The target is an Amphi-Trp domain-containing protein: MAERRDRDVERVYSTQEFVAKLRRLADALESGDRFEIQVAGERIYVPARAEFNVEHEREGDEEELEFQLKWKNG

The starting antibody Fv, with heavy (H:) and light (L:) chains each numbered sequentially: VH: EVQLQESGPSLVKPSQTLSLTCSVTGDSITRGLWSWIRKFPGNKLEYMGYISSSGSTLYHPSLKSRISITRDTSKNQHYLQLSSVTTEDTATYYCANLYRGYWGEGTLVTVSA VL: DIVLTQSPATLSVTPGDSVSLSCRASQSIEFDLHWYQQKSHESPRLLIKYSDSLESGIPSRFSGSGSGTDFTLSINSVETEDFGMYFCQQLFVLLFTFGGGTKLEIK

Here is the predicted structure of the unmutated complex.
């Protein structure tokens, strides 16, 4: 598989760390600023043009709720 | 331009409650995270806690039995109360929005008999 | 609790010198670190956001670098208005914490 297609990395945060990330994201969205975060050693820059959604997935006895920011690079 | 201004008594007696007001102009306190910080003699800064856009609060564990942060959105103000003060609570108190880098001018509160 | 250790505690320099101030975190905070300047009788002034992003209106002689646990604030060619206290602050976990500060003073 292409390397871009296989990049599916996670960073696990404690509750206090996760809350800090969420509040920082909220501040960036309110101000229209770029959001920056480090995931698996790489600093990711989420542009102001990103679109947002919430995705709920249910399969068997597992469920996921995803807060997603999506954008295309040119 | 966003401005933050602390107000309240500069002298408080031991065992009383310290009460301060942060008045915010140029931005709404219904957005963002609004914090109280204090600077002790000797330049040590301590994060005391916040009130969020939804009105939820989080307090420093060492203060949680004595601290209350509240707000009045119609006045665009938030408030600090710290009960049962001692001389160790003598400090300059600031209100702030740390994500935006907004700080009030600070107010020195002396706790003395 | 994340402890931020700043060094040196005091740095004595002549205007025109270039300097570096250190902030070390007790655990990785990624790049979630702000730098502040505080002059006597003034409120803290935000200089650098998120390790290396210069705040609008701050002179370009200020710069920041680092990630993980080791962070540096650099001032290229110190000017007389730069003397004062410098603090780092982590934004990785609530509750936020501050470093003990570095005093930059004239030699």
């Amino acid at each position: 598989m292409a390397e871009r297609r296989d990049r599916d990395v996670e960073r696990v945060y404690s509750t206090q760390e996760f809350v800090a990330k969420l509040r920082r994201l909220a501040d960036a969205l309110e101000s229209g600023d770029r959001f920056e975060i480090q995931v698996a050693g790489e600093r990711i820059y989420v542009p102001a043009r990103a679109e947002f959604n919430v995705e709920h997935e249910r399969e068997g006895d597992e469920e996921e709720l995803e807060f997603q920011l999506k954008w295309k690079n040119g | 331009e966003v401005q933050l201004q602390e107000s309240g008594p500069s002298l408080v007696k031991p065992s009383q409650t310290l009460s301060l007001t942060c008045s915010v102009t140029g931005d709404s306190i219904t957005r963002g995270l609004w914090s109280w910080i204090r600077k002790f003699p000797g330049n040590k800064l301590e994060y005391m806690g916040y009130i969020s856009s939804s009105g939820s609060t989080l307090y420093h564990p060492s203060l949680k039995s004595r601290i209350s942060i509240t707000r009045d959105t119609s006045k665009n103000q938030h408030y600090l109360q710290l009960s049962s003060v001692t001389t160790e609570d003598t400090a300059t108190y600031y209100c702030a929005n740390l994500y935006r880098g907004y700080w009030g001018e600070g107010t020195l509160v002396t706790v003395s008999a | 609790d994340i402890v931020l250790t700043q060094s040196p505690a005091t740095l004595s320099v002549t205007p025109g010198d270039s300097v570096s101030l250190s902030c070390r975190a007790s655990q990785s905070i990624e790049f979630d670190l702000h730098w502040y300047q505080q002059k006597s009788h003034e409120s803290p002034r935000l200089l650098i956001k998120y390790s290396d992003s210069l705040e609008s209106g701050i002179p370009s002689r200020f710069s920041g670098s680092g990630s993980g646990t080791d962070f540096t604030l650099s001032i290229n060619s110190v000017e007389t208005e730069d003397f004062g206290m410098y603090f780092c602050q982590q934004l990785f976990v609530l509750l936020f914490t501050f470093g003990g500060g570095t005093k930059l003073e004239i030699k």

All structures and binding effects here are computed predictions, not experimental findings.

## Mutant 1

The edits are H:Ser56Asp in CDR-H2 and L:Glu30Asp in CDR-L1. The serine grazes target Arg23 (target residues carry no prefix), while the glutamate forms salt bridges with Arg11 and Lys21 and contacts Tyr13 and Gln38.

Computed binding is essentially unaltered, so the start remains the running best. H:Asp56 gains a salt bridge to Arg23. The shorter L:Asp30 keeps Arg11 and hydrogen-bonds to Gln38 but loses Lys21 and Tyr13, so gains and losses may cancel.

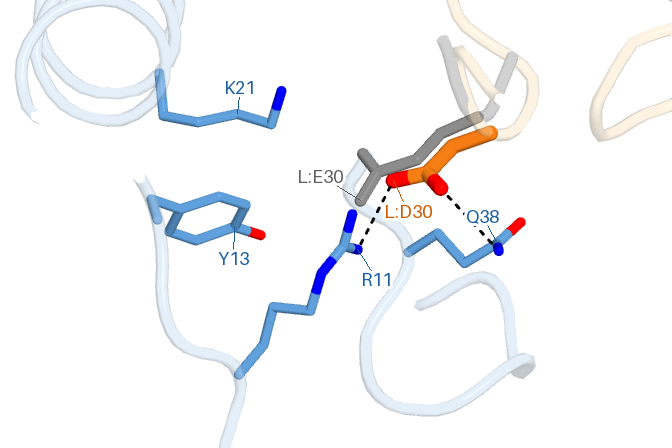
L:Glu30Asp, with the old side chain gray, the new one orange, and target Arg11, Tyr13, Lys21 and Gln38 blue. Throughout, dashed lines are the polar contacts of just the one model drawn; a bond that most other predictions lack is treated as absent in the text.

## Mutant 2

H:Arg31Lys changes a CDR-H1 residue resting on Glu30, and L:Asp32His replaces the CDR-L1 acid paired with Lys21 and Arg24.

The predicted outcome is a loss of binding, and both edits are dropped. No reliable pose emerges, but a mostly neutral histidine would plausibly give up those salt bridges.

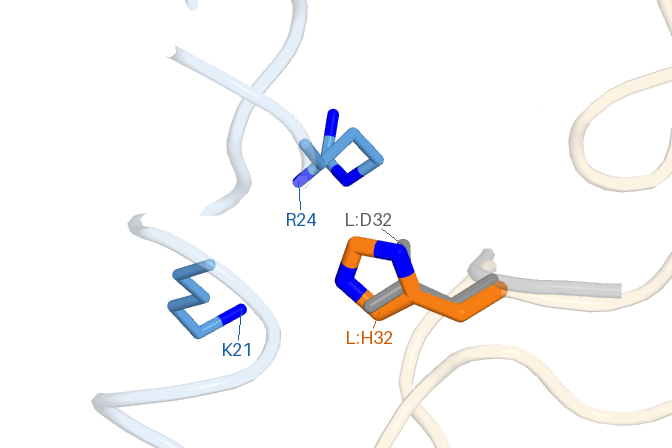
L:Asp32His beside target Lys21 and Arg24.

## Mutant 3

L:Ser53Asn lengthens a CDR-L2 residue that just reaches Glu36.

Against the running best, the mutant is predicted to be equivalent and is not kept. Asparagine hydrogen-bonds to Glu36, while H:Tyr50 loses its packing against Arg23. A peripheral hydrogen bond may add little because water competes for it.

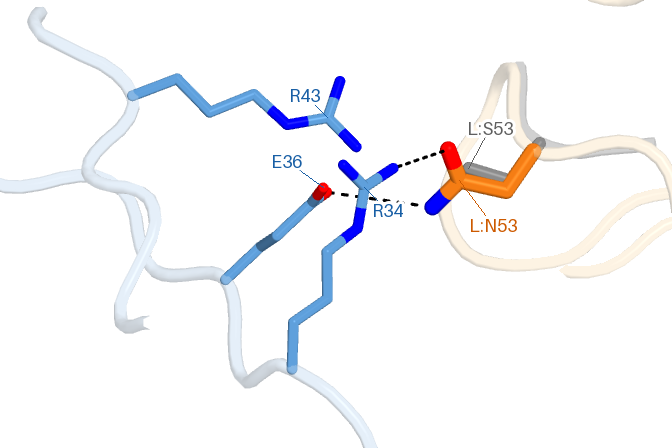
L:Ser53Asn with target Arg34, Glu36 and Arg43.

## Mutant 4

L:Phe31Ile removes a CDR-L1 ring lying across the strand residues Glu36, Ile37, Gln38 and Arg43.

The edit is predicted to be neutral for binding and is left behind. Isoleucine covers the same residues, suggesting that the ring is dispensable here. Nearby, Glu36 gains a hydrogen bond from L:Ser53 but sits close to the like-charged L:Asp52.

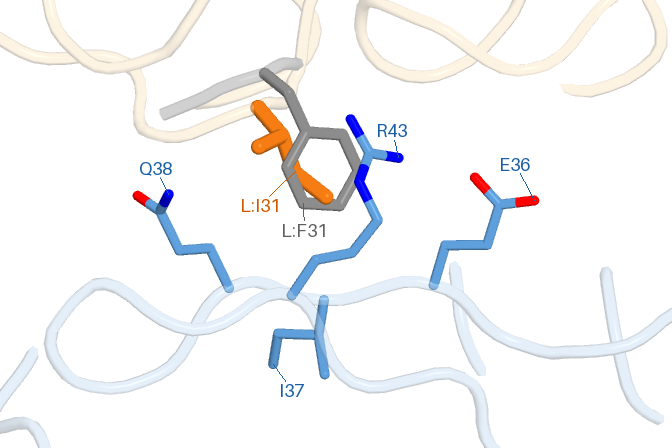
L:Phe31Ile against target Glu36, Ile37, Gln38 and Arg43.

## Mutant 5

H:Gly32Arg adds a long, positive side chain where CDR-H1 brushes Glu30.

Computed binding is weaker, so glycine stays. There is no dependable pose to explain this; the loop may lack room or need glycine's backbone flexibility.

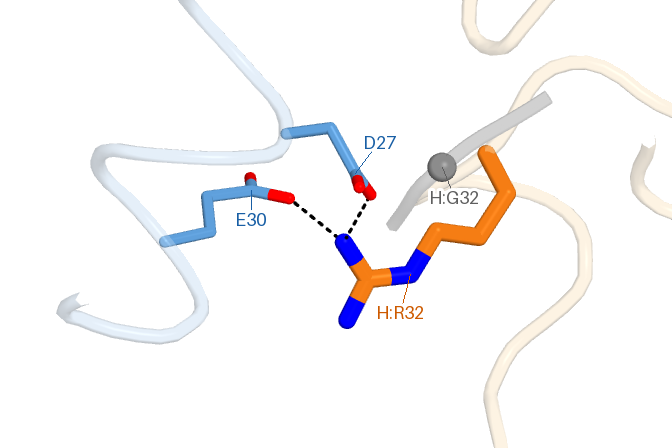
H:Gly32Arg near target Asp27 and Glu30.

## Mutant 6

H:Arg31Lys and L:Glu30Asp return, joined by L:Tyr50Phe in CDR-L2 and L:Phe92Tyr in CDR-L3. L:Tyr50 leans on Arg24, and L:Phe92 on Tyr13, Glu17 and Lys21.

The predicted outcome is improved binding, and all four edits enter the running best. L:Tyr92, now bearing a hydroxyl, hydrogen-bonds to Arg11 and Glu17. L:Asp30 engages Arg11 and Gln38, L:Phe50 keeps Arg24 and adds a backbone hydrogen bond with Arg43, and H:Lys31 stays on Glu30. The polar network around Arg11 may help, though no edit can be credited alone.

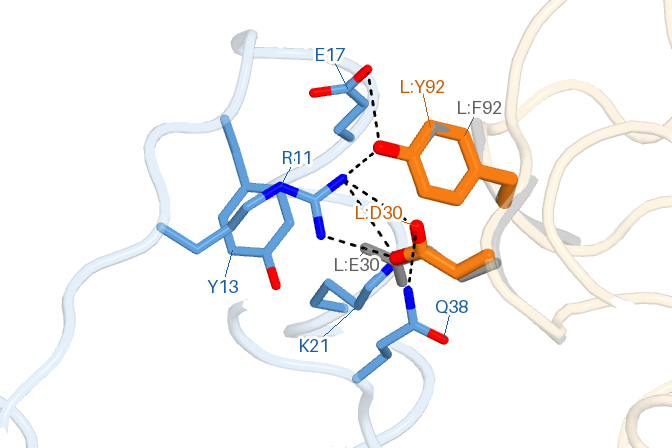
L:Phe92Tyr and L:Glu30Asp among target Arg11, Tyr13, Glu17, Lys21 and Gln38.

## Mutant 7

L:Asp32Lys reverses the charge facing Lys21 and Arg24. L:Leu94Ile reshapes a CDR-L3 side chain lying against Ala20 and Arg23.

Compared with the running best, predicted binding is far worse, and neither edit is kept. The pose is uncertain, but repulsion from Lys21 and Arg24 is a likely contributor, consistent with mutant 2.

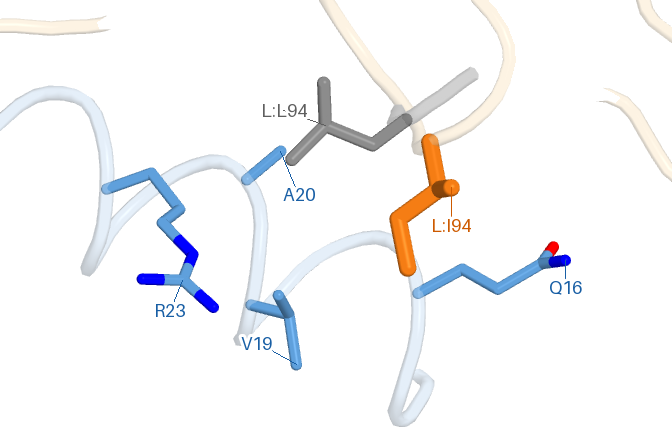
L:Leu94Ile laid onto the earlier pose, with target Gln16, Val19, Ala20 and Arg23.

## Mutant 8

H:Tyr50Trp in CDR-H2 accompanies H:Tyr99Asp and H:Arg100Asp in CDR-H3, plus L:Phe31Tyr over the strands. H:Tyr50 hydrogen-bonds to Arg23, H:Tyr99 covers Arg23, Arg24 and Asp27, and H:Arg100 pairs with Asp27 and Asp33.

The set is predicted to be highly detrimental to binding and is discarded. No trustworthy pose results. Placing two acids near Asp27 probably turns attraction into repulsion, although the larger rings could also contribute.

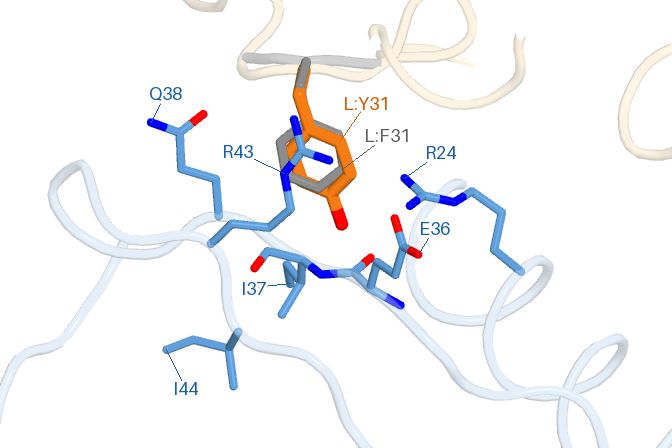
L:Phe31Tyr with target Arg24, Glu36, Ile37, Gln38 and Arg43.

## Mutant 9

H:Thr30Lys puts a positive charge at a CDR-H1 position skimming Glu30.

Computed binding is about the same, and threonine stays. The lysine also only skims Glu30 and forms no salt bridge, suggesting that a nearby opposite charge is not enough.

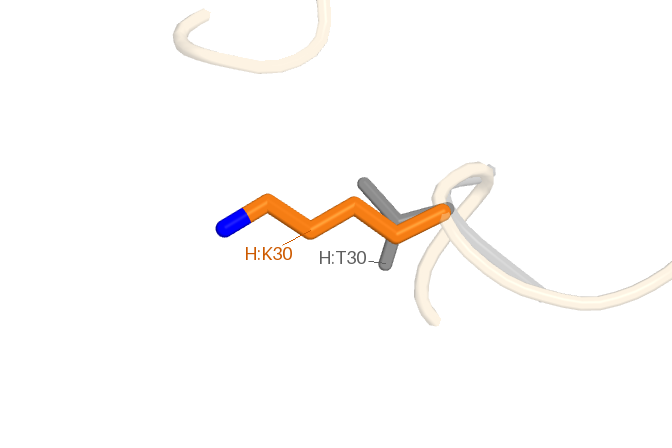
H:Thr30Lys, with no target residue close enough to draw.

## Mutant 10

H:Leu33Glu in CDR-H1 comes with H:Ser56Glu, L:Asp30Trp and L:Leu94Met. H:Leu33 grazes Arg23 and H:Ser56 hydrogen-bonds to it. L:Asp30 holds Arg11 and Gln38, while L:Leu94 rests on Ala20 and Arg23.

The predicted outcome is a large loss of binding, so nothing carries forward. The new contacts cannot be placed reliably. Trading the Arg11 salt bridge for a bulky indole is one possible cause.

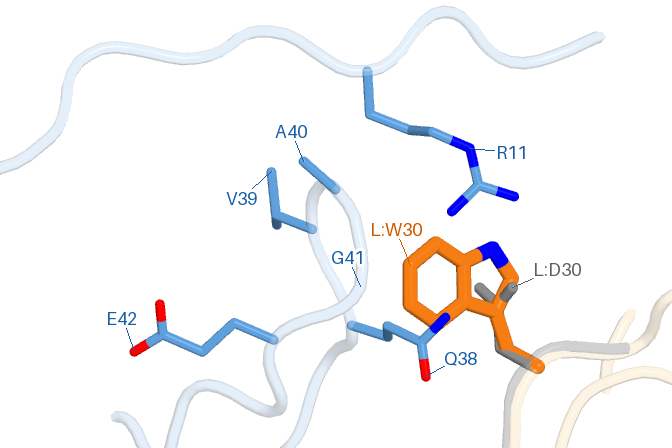
L:Asp30Trp laid onto the earlier pose, near target Arg11 and Gln38 through Glu42.

## Mutant 11

L:Asp32Glu lengthens the acid paired with Lys21 and Arg24 by one methylene.

The mutant is predicted to bind better than the running best and replaces it. Glutamate keeps both salt bridges and now packs against Lys21, with which L:Tyr92 also gains packing and a backbone hydrogen bond. Since charge is unchanged, the extra reach probably allows a closer fit to the helix.

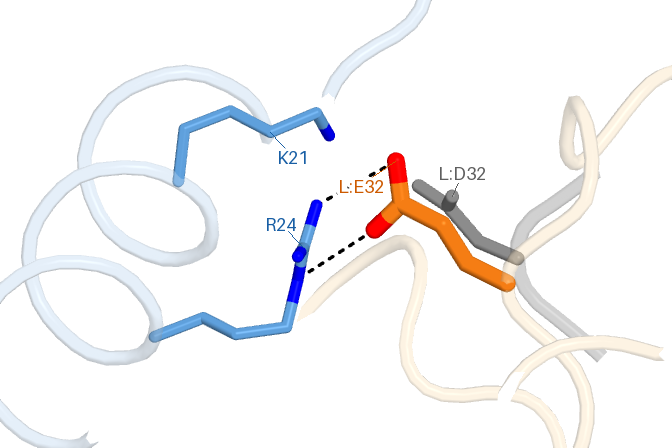
L:Asp32Glu beside target Lys21 and Arg24.

## Mutant 12

The edits are H:Leu33Phe, H:Arg100Ile, L:Phe50Ile and, in CDR-L3, L:Leu91Met. The leucines lightly touch Arg23 and Ala20, respectively. H:Arg100 bonds to Asp27, Ser31 and Asp33, and L:Phe50 contacts Arg24 and Arg43.

Together they are predicted to harm binding severely and are dropped. H:Phe33 packs against Arg23, L:Ile50 adds Glu36, and L:Met91 stays marginal. H:Ile100 has no lasting contact, and H:Ser56 loses its hydrogen bond. The lost polar interactions likely outweigh the added packing.

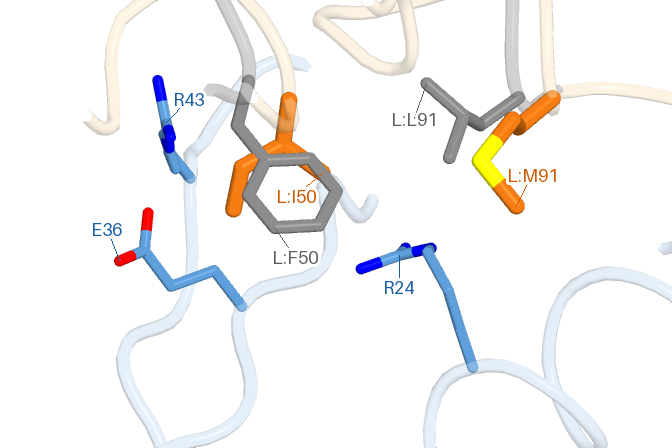
L:Phe50Ile and L:Leu91Met with target Arg24, Glu36 and Arg43.

## Mutant 13

Two reversions, H:Lys31Arg at Glu30 and L:Glu32Asp at Lys21 and Arg24, join L:Phe31Ile over the strands and L:Leu94Val. L:Leu94 currently sits on Ala20 and shares a backbone hydrogen bond with Gln16.

Computed binding is much weaker, and the running best stands. H:Arg31 keeps Glu30, but L:Asp32 loses its Lys21 packing, L:Ile31 loses Glu36, and L:Val94 only grazes Gln16. The salt bridge from H:Arg100 to Asp27 also goes. Shrinking several side chains together may loosen the interface, even though L:Phe31Ile alone appears neutral in mutant 4.

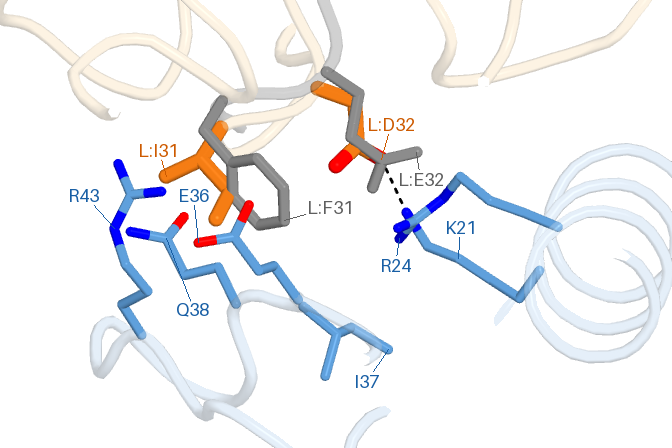
L:Phe31Ile and L:Glu32Asp with target Lys21, Arg24, Glu36, Ile37, Gln38 and Arg43.

## Mutant 14

L:Gln27Asn, where CDR-L1 just meets Glu17, accompanies L:Phe31Arg, L:Phe50Gln and L:Tyr92Asn. These three rings respectively cover the strands, Arg24, and Glu17 with Lys21.

The predicted outcome is a large loss of binding, and the edits are rejected. L:Arg31 hydrogen-bonds to Gln38 but lies near the like-charged Arg43. L:Gln50 shifts to Glu36, L:Asn92 makes hydrogen bonds without packing, and L:Asn27 loses touch. Reduced packing and charge repulsion plausibly share the blame.

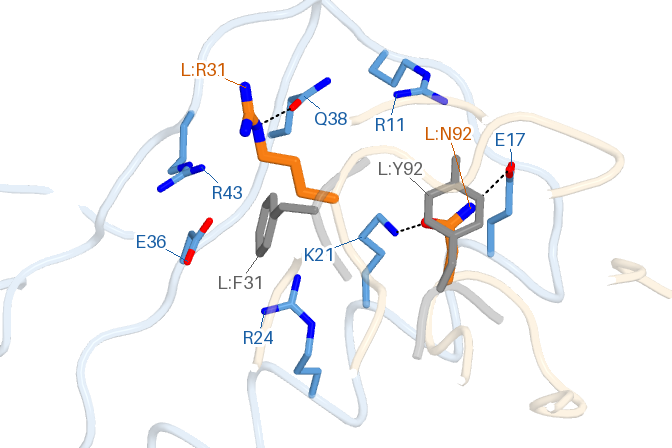
L:Phe31Arg and L:Tyr92Asn with target residues including Glu17, Lys21, Gln38 and Arg43.

## Mutant 15

H:Lys31His and H:Ser56Gln alter the partners of Glu30 and Arg23. L:Phe31Trp enlarges the ring on the strands, and L:Ser53Trp replaces a serine now brushing Arg43.

Relative to the running best, predicted binding is far worse, so none is kept. H:His31 and L:Trp31 retain their partners, and L:Trp53 gains Arg34 and Glu36. The hydrogen bonds from position H:56 to Arg23 and from L:Asp30 to Gln38 disappear, but the contacts do not fully explain so large a drop.

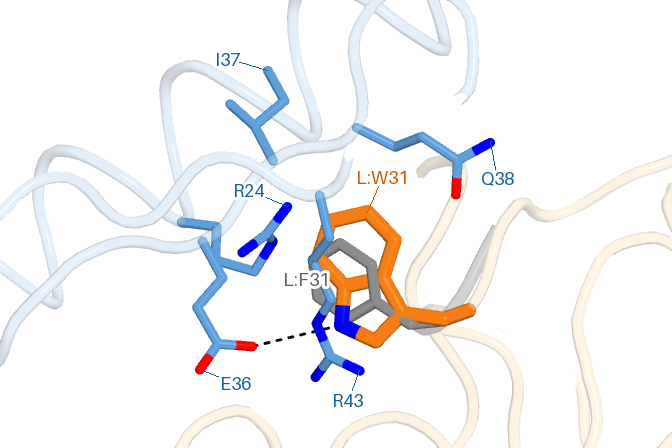
L:Phe31Trp with target Arg24, Glu36, Ile37, Gln38 and Arg43.

## Mutant 16

H:Asn97Arg changes a CDR-H3 residue with no stable target contact. L:Val93Ser replaces a CDR-L3 valine resting on Gln16 and Glu17.

The pair is predicted to benefit binding and joins the running best. H:Arg97 forms a salt bridge with Asp27 and a hydrogen bond to Ser31, while L:Ser93 lets go of the target and some contacts with Lys21 and Arg23 fade. Arginine's reach to the acidic patch is the likelier source of the gain, though neither edit is tested alone.

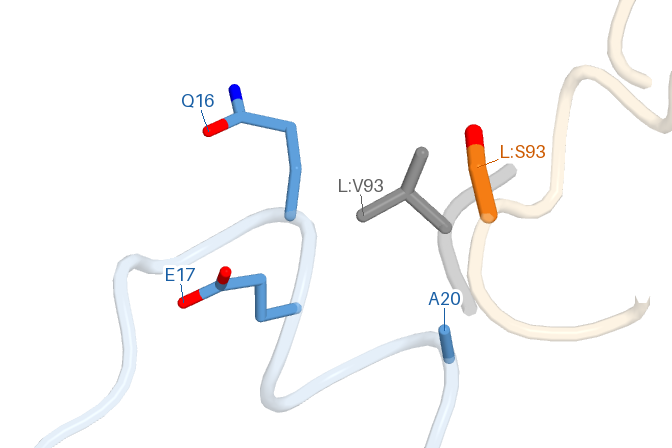
L:Val93Ser near target Gln16, Glu17 and Ala20.

## What the target wants

Mutant 16 is the overall best, predicted to bind far better than the start, with moderate confidence in its interface. It carries H:Arg31Lys, H:Asn97Arg, L:Glu30Asp, L:Asp32Glu, L:Tyr50Phe, L:Phe92Tyr and L:Val93Ser.

Its sequence: VH: EVQLQESGPSLVKPSQTLSLTCSVTGDSITKGLWSWIRKFPGNKLEYMGYISSSGSTLYHPSLKSRISITRDTSKNQHYLQLSSVTTEDTATYYCARLYRGYWGEGTLVTVSA VL: DIVLTQSPATLSVTPGDSVSLSCRASQSIDFELHWYQQKSHESPRLLIKFSDSLESGIPSRFSGSGSGTDFTLSINSVETEDFGMYFCQQLYSLLFTFGGGTKLEIK

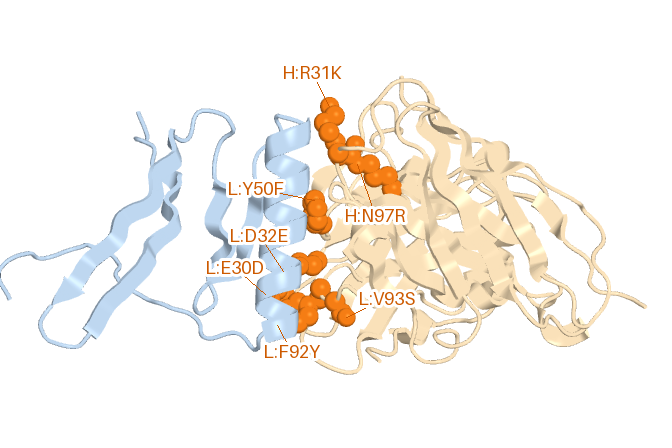
The final complex, with the target pale blue, the binder pale orange, and side chains that differ from the start as orange spheres.

The predictions favor matching charges patch by patch. Lys21 and Arg24 call for an acid at L:32, where glutamate over aspartate is the only gain traced to a single edit. Arg11 pairs with an acid at L:30, while Asp27 and Asp33 suit arginines at H:97 and H:100.

Around these pairs, the favored design packs H:Tyr99, L:Phe50 and L:Leu94 against the helix and a hydrophobic L:Phe31 against the strands. Hydroxyl-bearing residues supply hydrogen bonds: L:Tyr92 to Arg11 and Glu17, and H:Tyr50 and H:Ser56 to Arg23.

The predictions disfavor arginine in place of H:Gly32. Less certainly, since the edits come in groups, they argue against removing or reversing the paired charges, shrinking several packing residues at once, and crowding the interface with tryptophans.